The binder in this case, a nanobody, covered a composite surface on a bacterial KTSC domain-containing protein. Helices, strands and loops all contributed to that surface, presenting aromatic rings among charged side chains. All structures were computed rather than measured, and computation likewise decided whether a mutation strengthened, weakened or preserved binding.

Target sequence: MPSTVIADMAYDPDTETLSVWFRPSGRRYDYFEVPAAVYDALRRSRSKGRYFNARIRDAYPFAKAEGPRSASPTSATMPKTYTTTVTRG

Starting nanobody: QVQLQESGGGLVQAGGSLKLSCTASGLTFSDSVMGWFRQIARKKREFVASITSRGRRTNYLDSVKGRFIISRDDAKNTLYLQMNSLKPEDTAVYYCAADEFTYYGGYLYFEEYWGQGTQVTVSS

Backbone model:
Amino acid sequence: MPSTVIADMAYDPDTETLSVWFRPSGRRYDYFEVPAAVYDALRRSRSKGRYFNARIRDAYPFAKAEGPRSASPTSATMPKTYTTTVTRG
Amino acid sequence: QVQLQESGGGLVQAGGSLKLSCTASGLTFSDSVMGWFRQIARKKREFVASITSRGRRTNYLDSVKGRFIISRDDAKNTLYLQMNSLKPEDTAVYYCAADEFTYYGGYLYFEEYWGQGTQVTVSS
Repeated sequence: MPSTVIADMAYDPDTETLSVWFRPSGRRYDYFEVPAAVYDALRRSRSKGRYFNARIRDAYPFAKAEGPRSASPTSATMPKTYTTTVTRG
Repeated sequence: QVQLQESGGGLVQAGGSLKLSCTASGLTFSDSVMGWFRQIARKKREFVASITSRGRRTNYLDSVKGRFIISRDDAKNTLYLQMNSLKPEDTAVYYCAADEFTYYGGYLYFEEYWGQGTQVTVSS
């Protein structure tokens, strides 16, 4: 899959929040009001970078976090969150 | 070379208003998503507001919703933050942030840029 700038993704269906971590900084972005169907389409896309840039970047409100790169969901908060790791091409 | 220059900070009494500007050069402003952060003394920099390319979507820190308005003028390569009903708690250094996304050759490129900050002081 040709997108190496997206390091990781997670989706919380209860809050409709898509989190994306970008290389190289590991900076997390939260995109709000993202329907599960859009996350499913992103997850299945052949190029996650293309899909994100064309369909998500400008379509949803977002917040840019100052949180650490290792701020992945913990077991206390994770059971409902969907995580997709972008595999290196 | 990318530069972000903030202006419009200063001293204002509680209940007053200020309008911050951030002029960008050296990047494709229309392809950039933009935001404002602030740093209150001895705290981590916190998110204040964001705006997507072309201004389709905005988002705000809960404590500033209804008081702050983010906007952009792509013709002037300028980001704005209208700050109304200011409170002493809004006292901080405010930073402009720009995130440039470029899809080219099968790759998504991402670069983030920061301004130097402008001081906003709200007296009671």

Residues are numbered sequentially along each chain, without an antibody numbering scheme. In the starting model, the binder's CDR1 and CDR2 loops lay against the target's stretch from Arg57 to Phe62. CDR3 reached across the target's Val5, Phe22 and Tyr29 to the helix bearing Gly49 and Arg50, while framework residues met the target's Ala63 and Lys64. This design served as the initial running best, and every mutation below was made in the binder.

Mutating threonine 58 to isoleucine was predicted to make the nanobody bind far less strongly. This CDR2 threonine had only grazed the target's Pro61, and the variant could not be placed reliably on the target. So marginal a contact did not explain the loss.

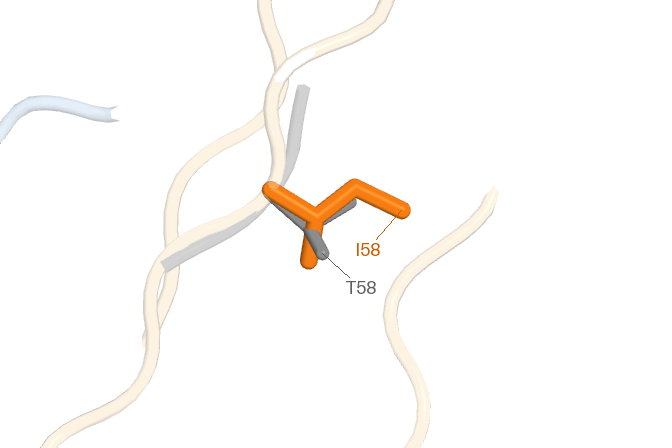
Threonine 58 to isoleucine, with no target residue near enough to draw; close-ups show the old side chain in gray, the new in orange and target residues in blue. In every panel, a dashed line is a polar contact in that particular model; some don't hold up in repeat predictions, and the text doesn't count them.

With tyrosine 103 changed to lysine, the binder was expected to hold the target far less avidly. The CDR3 tyrosine had hydrogen-bonded to the target's Ser47 and rested against Gly49 and Arg50, whereas the variant yielded no dependable model of the complex. Replacing a broad ring with a positive charge beside an arginine may have spoiled the fit.

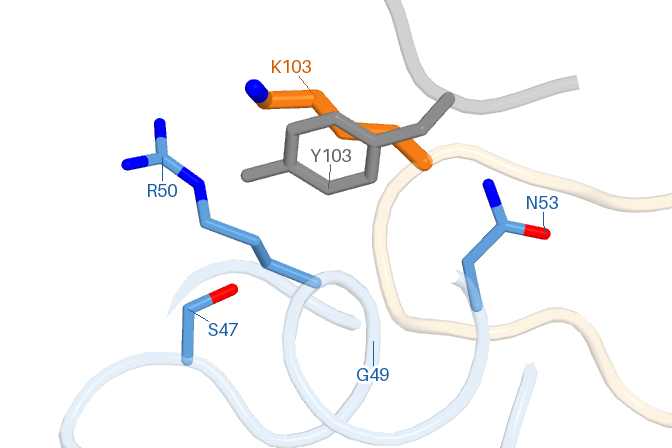
Tyrosine 103 to lysine, with the target's Ser47, Gly49, Arg50 and Asn53.

Glycine 106 to aspartate appeared, in the prediction, to make little difference to binding. The CDR3 glycine had no persistent contact, and the aspartate formed a salt bridge with the target's Arg50. However, the binder's Tyr103 lost the target's Ser47 and Gly49, and its Phe110 lost Val5, perhaps cancelling the benefit. The mutation was not kept.

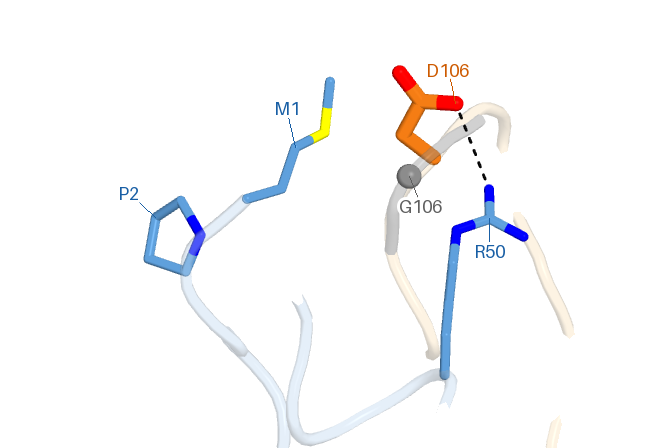
Glycine 106 to aspartate, with the target's Met1, Pro2 and Arg50.

The leucine 108 to tyrosine variant was modelled as a far worse binder than the running best. In CDR3, the leucine had nestled among the target's Val5, Gly49, Phe52 and Asn53. No convincing binding mode emerged with tyrosine, whose long, rigid ring may have been difficult to accommodate there.

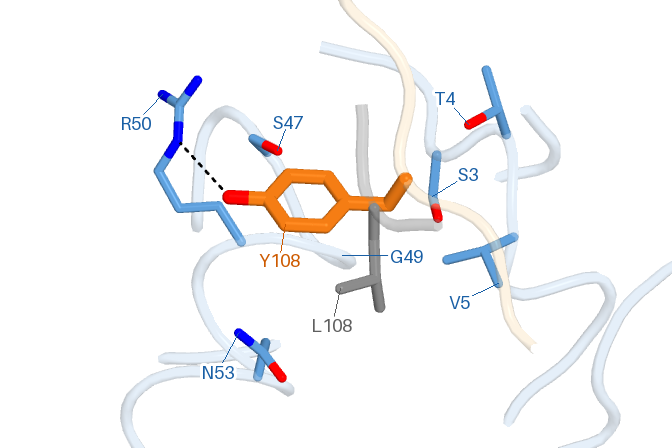
Leucine 108 to tyrosine, with target residues including Val5, Gly49 and Asn53.

Phenylalanine 110 to arginine was computed to be strongly unfavorable for binding. This CDR3 ring had lain against the target's Val5, Phe22 and Tyr29, and without it the binder's placement became uncertain. A charged group was probably a poor match for that largely nonpolar patch.

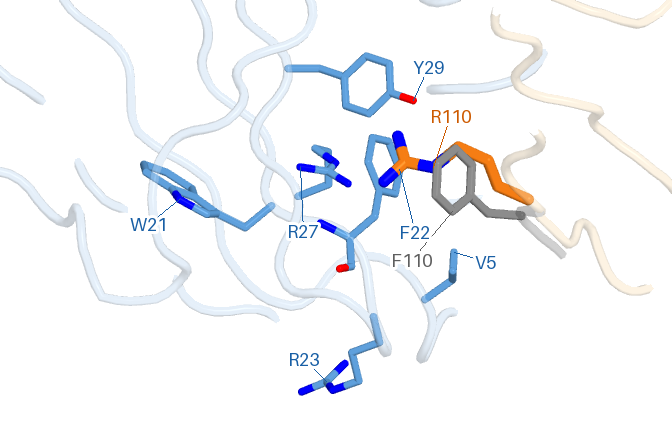
Phenylalanine 110 to arginine, with target residues including Val5, Phe22 and Tyr29.

Changing valine 33 to leucine was predicted to make the nanobody bind more strongly. Both side chains, in CDR1, touched the target's Arg57 and Phe62, but the longer leucine may have filled the space between them better. The binder's Thr52 also gained a hydrogen bond to the backbone of the target's Asp58, although its Tyr103 lost Ser47 and Gly49 on the target. This variant became the running best.

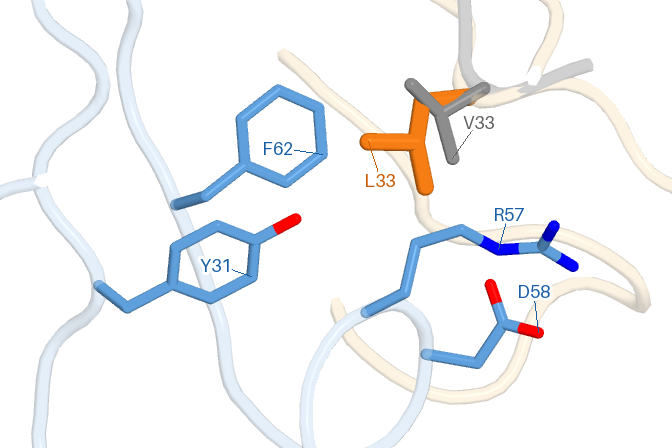
Valine 33 to leucine, with the target's Tyr31, Arg57, Asp58 and Phe62.

With glycine 55 changed to arginine, the binder was expected to hold the target more avidly. Where the CDR2 glycine had made no lasting contact, the arginine leaned against the target's Asp58 and hydrogen-bonded to it through its own backbone. The binder's Arg54 gained a backbone bond to the same aspartate, suggesting a better-seated loop. Farther away, the binder's Tyr103 and Glu112 gained packing against the target's Gly49 and Lys64, respectively. The mutation joined Leu33 in the running best.

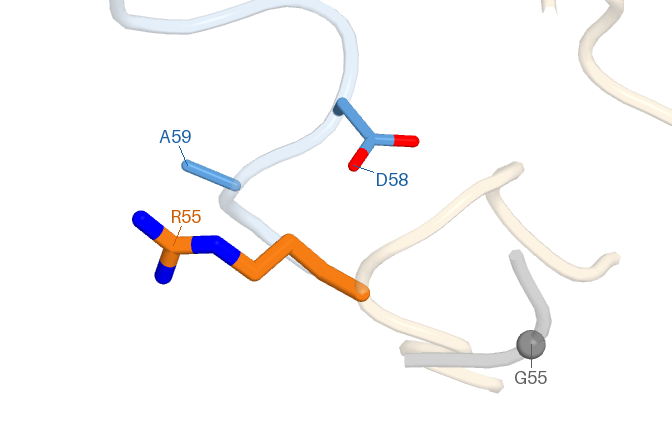
Glycine 55 to arginine, with the target's Asp58 and Ala59.

Phenylalanine 110 to arginine, made on this new background, amounted to a large loss in predicted binding. The arginine preserved the ring's contacts with the target's Phe22 and Tyr29 and added hydrogen bonds to Ser25 and Tyr29. These presumably failed to repay the cost of stripping water from a charged group.

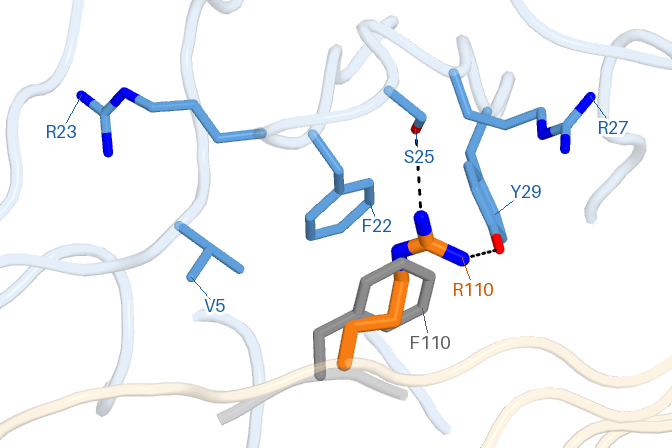
Phenylalanine 110 to arginine, with target residues including Phe22, Ser25 and Tyr29.

The serine 53 to alanine variant was modelled as about as good a binder as the running best. It gave up a side-chain hydrogen bond from CDR2 to the target's Asp58 but retained the backbone bond. Elsewhere, the binder's Tyr103 bonded to the target's Ser47 and its Leu108 reached Ile6. The hydroxyl thus seemed dispensable, although the running best retained serine.

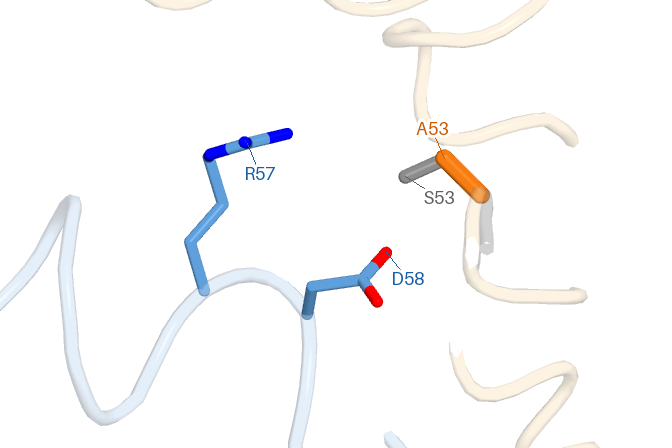
Serine 53 to alanine, with the target's Arg57 and Asp58.

Phenylalanine 110 to glutamate was computed to be unfavorable for binding. The binder adopted a different pose, in which the glutamate still touched the target's Phe22 and Tyr29, formed salt bridges with Arg27 and Lys64, and hydrogen-bonded to Tyr29 and the Arg23 backbone. Even complementary charge apparently could not substitute for a nonpolar side chain in the original arrangement.

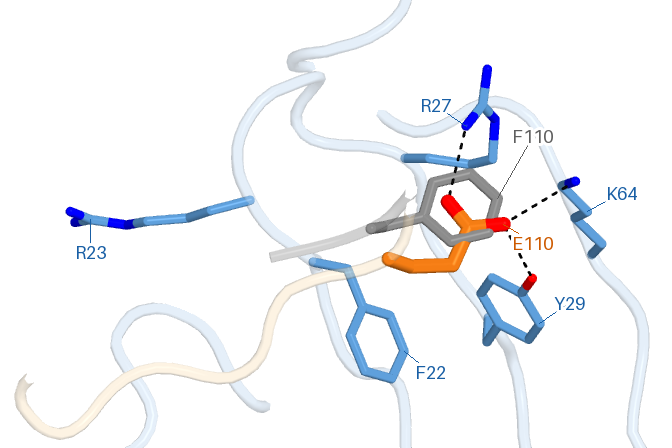
Phenylalanine 110 to glutamate, with the target's Phe22, Arg23, Arg27, Tyr29 and Lys64.

Mutating phenylalanine 110 to methionine was predicted to leave the nanobody binding about as strongly as before. Methionine maintained the contacts with the target's Phe22 and Tyr29, with minor exchanges around the binder's Tyr103 and Glu112. Set beside arginine and glutamate, it suggested that hydrophobic character mattered more than aromaticity here. Phenylalanine stayed in the running best.

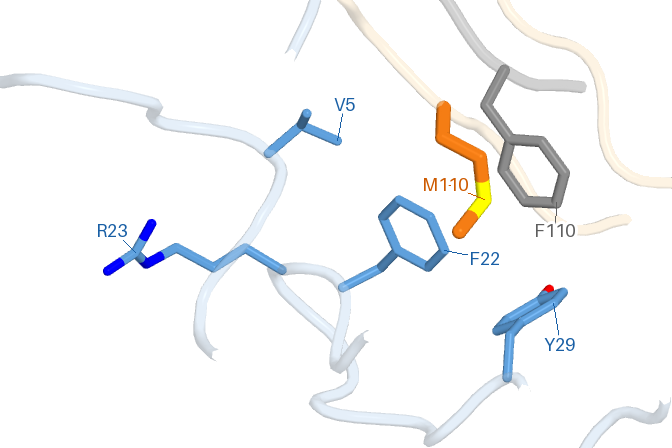
Phenylalanine 110 to methionine, with the target's Val5, Phe22, Arg23 and Tyr29.

With tyrosine 107 changed to glutamate, the binder was expected to hold the target much as before. A glancing contact between CDR3 and the target's Pro2 gave way to a hydrogen bond with Thr4. This position probably lay at the rim, where water competes for polar groups, and the mutation was not adopted.

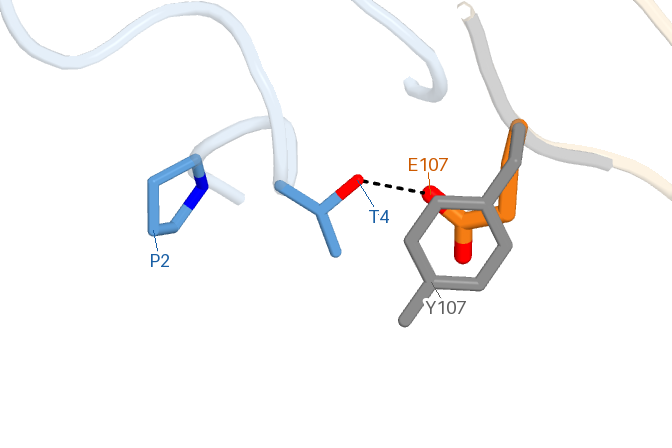
Tyrosine 107 to glutamate, with the target's Pro2 and Thr4.

Arginine 55 to serine represented a loss in predicted binding. Serine kept the backbone bond and the packing against the target's Asp58, and even added hydrogen bonds to it, while the binder's Glu112 lost its packing on the target's Lys64. Local bonding therefore did not explain the result. Arginine's advantage over both serine and glycine may have come from its length or its positive charge near the aspartate, though no salt bridge was seen.

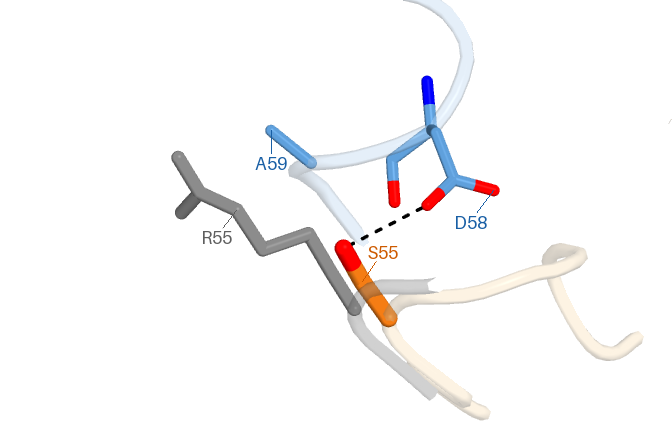
Arginine 55 to serine, with the target's Asp58 and Ala59.

The aspartate 31 to tyrosine variant was modelled as a far worse binder than the running best. The backbone of this CDR1 aspartate had hydrogen-bonded to the target's Arg57, whereas tyrosine found no stable partner. The pose shifted, costing the binder's Leu108 its contact with the target's Val5, and its Glu112 the packing against Arg27 and Lys64. The bulky ring may have prevented the loop from seating.

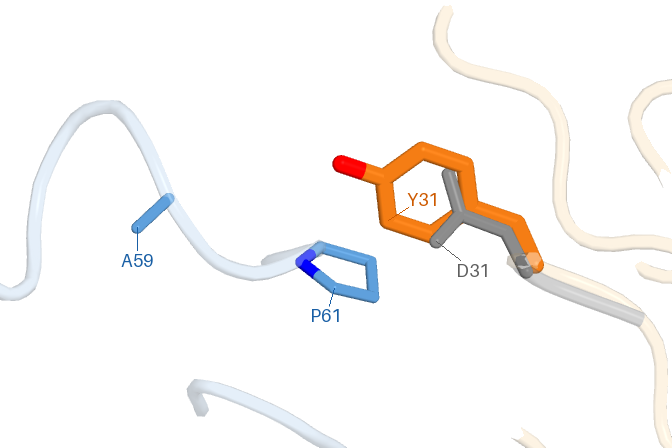
Aspartate 31 to tyrosine, with the target's Ala59 and Pro61.

Leucine 108 to glycine was computed to be strongly unfavorable for binding. The side chain that had rested on the target's Val5, Gly49 and Asn53 was removed entirely, and no reliable complex was obtained. Glycine probably left a gap and may also have loosened CDR3.

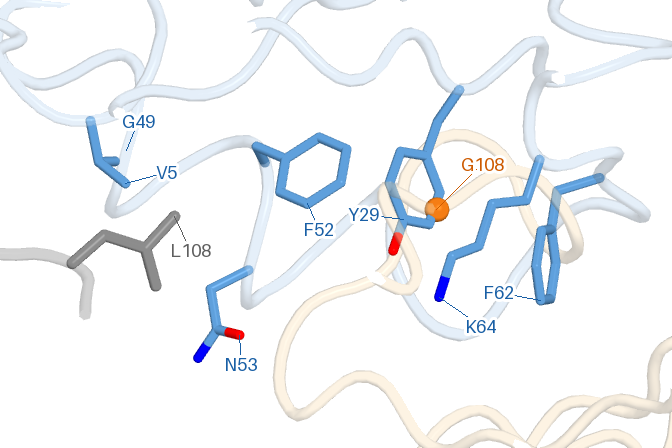
Leucine 108 to glycine, with target residues including Val5, Gly49, Phe52 and Asn53.

Changing serine 53 to arginine was predicted to make the nanobody bind far less strongly. The backbone bond to the target's Asp58 survived, but the side-chain bond disappeared and the binder moved on the target. Since alanine had lost the same bond harmlessly, the likelier cause was excess bulk, or positive charge close to the target's Arg57.

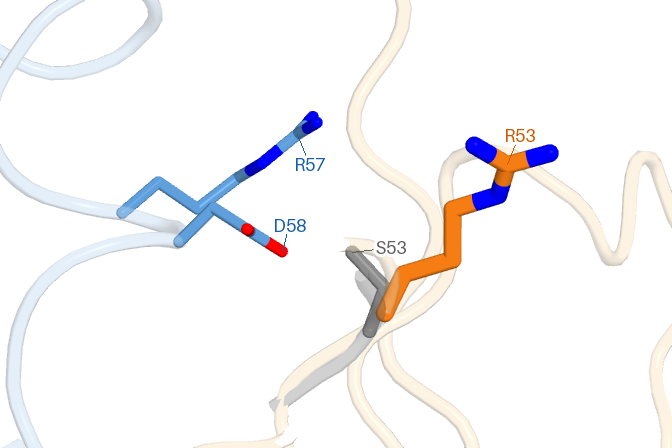
Serine 53 to arginine, with the target's Arg57 and Asp58.

With leucine 108 changed to tyrosine, now in the presence of Leu33 and Arg55, the binder was expected to hold the target less avidly. The ring kept the target's Val5 and Gly49 but exchanged Asn53 for Arg50. The binder's Tyr103 lost its packing on the target's Gly49 and Arg50, while its Phe101 picked up Val5 and Asn53. The larger residue seemed to fit only by displacing a neighbor.

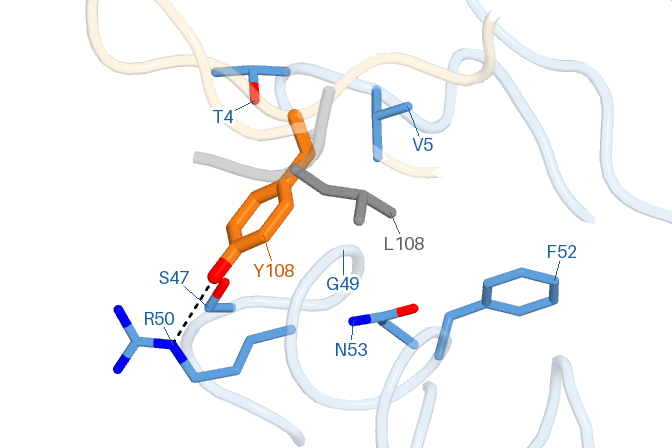
Leucine 108 to tyrosine, with target residues including Val5, Gly49, Arg50 and Asn53.

Aspartate 31 to threonine made little apparent difference to predicted binding. The backbone hydrogen bond to the target's Arg57 persisted, although the binder's Tyr103 and Glu112 lost some packing. In light of the tyrosine variant, compactness seemed more important here than negative charge. The running best kept its aspartate.

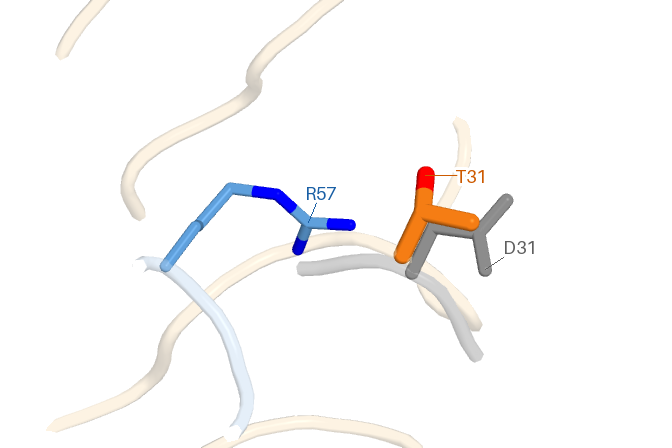
Aspartate 31 to threonine, with the target's Arg57.

The aspartate 99 to arginine variant was modelled as a far worse binder than the running best. This CDR3 aspartate had fitted against the target's Tyr29 and Lys64, hydrogen-bonding to the first and forming a salt bridge with the second. The variant had no well-defined position on the target, plausibly because a longer, positive side chain now faced the lysine.

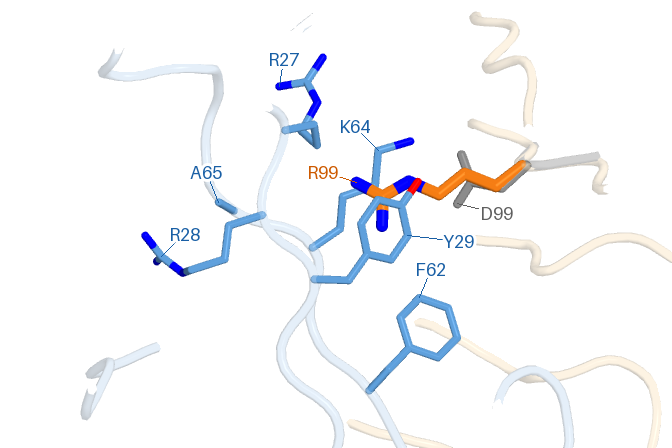
Aspartate 99 to arginine, with target residues including Arg27, Tyr29 and Lys64.

The best design overall carried two mutations, valine 33 to leucine and glycine 55 to arginine. Its interface was modelled with confidence, and its predicted binding was far better than that of the starting nanobody.

Final nanobody: QVQLQESGGGLVQAGGSLKLSCTASGLTFSDSLMGWFRQIARKKREFVASITSRRRRTNYLDSVKGRFIISRDDAKNTLYLQMNSLKPEDTAVYYCAADEFTYYGGYLYFEEYWGQGTQVTVSS

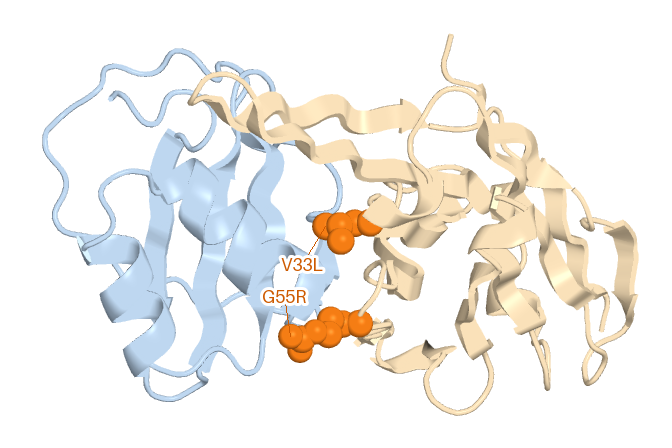
The final complex, with the target in pale blue, the binder in pale orange and the side chains that differ from the start as orange spheres.

Taken together, the predictions favored a binder with well-fitted hydrophobic side chains: leucine at 33 against the target's Arg57 and Phe62, leucine at 108 against Val5, Gly49 and Asn53, and phenylalanine or methionine at 110 against Phe22 and Tyr29. They also favored arginine at 55 beside the target's Asp58, aspartate at 99 facing Tyr29 and Lys64, and tyrosine at 103 over Gly49 and Arg50. Binder positions 31 and 53, which bonded to the target through their backbones, suited small side chains, while 106 and 107 accepted acidic residues without benefit.

The changes to avoid, according to the same predictions, were either charge at binder position 110, positive charge at 99 or 103, bulk at 31 or 53, tyrosine or glycine at 108, and isoleucine at 58. Extra hydrogen bonds and salt bridges did not by themselves improve predicted binding, so the models favored preserving a close fit over adding polar contacts at its expense.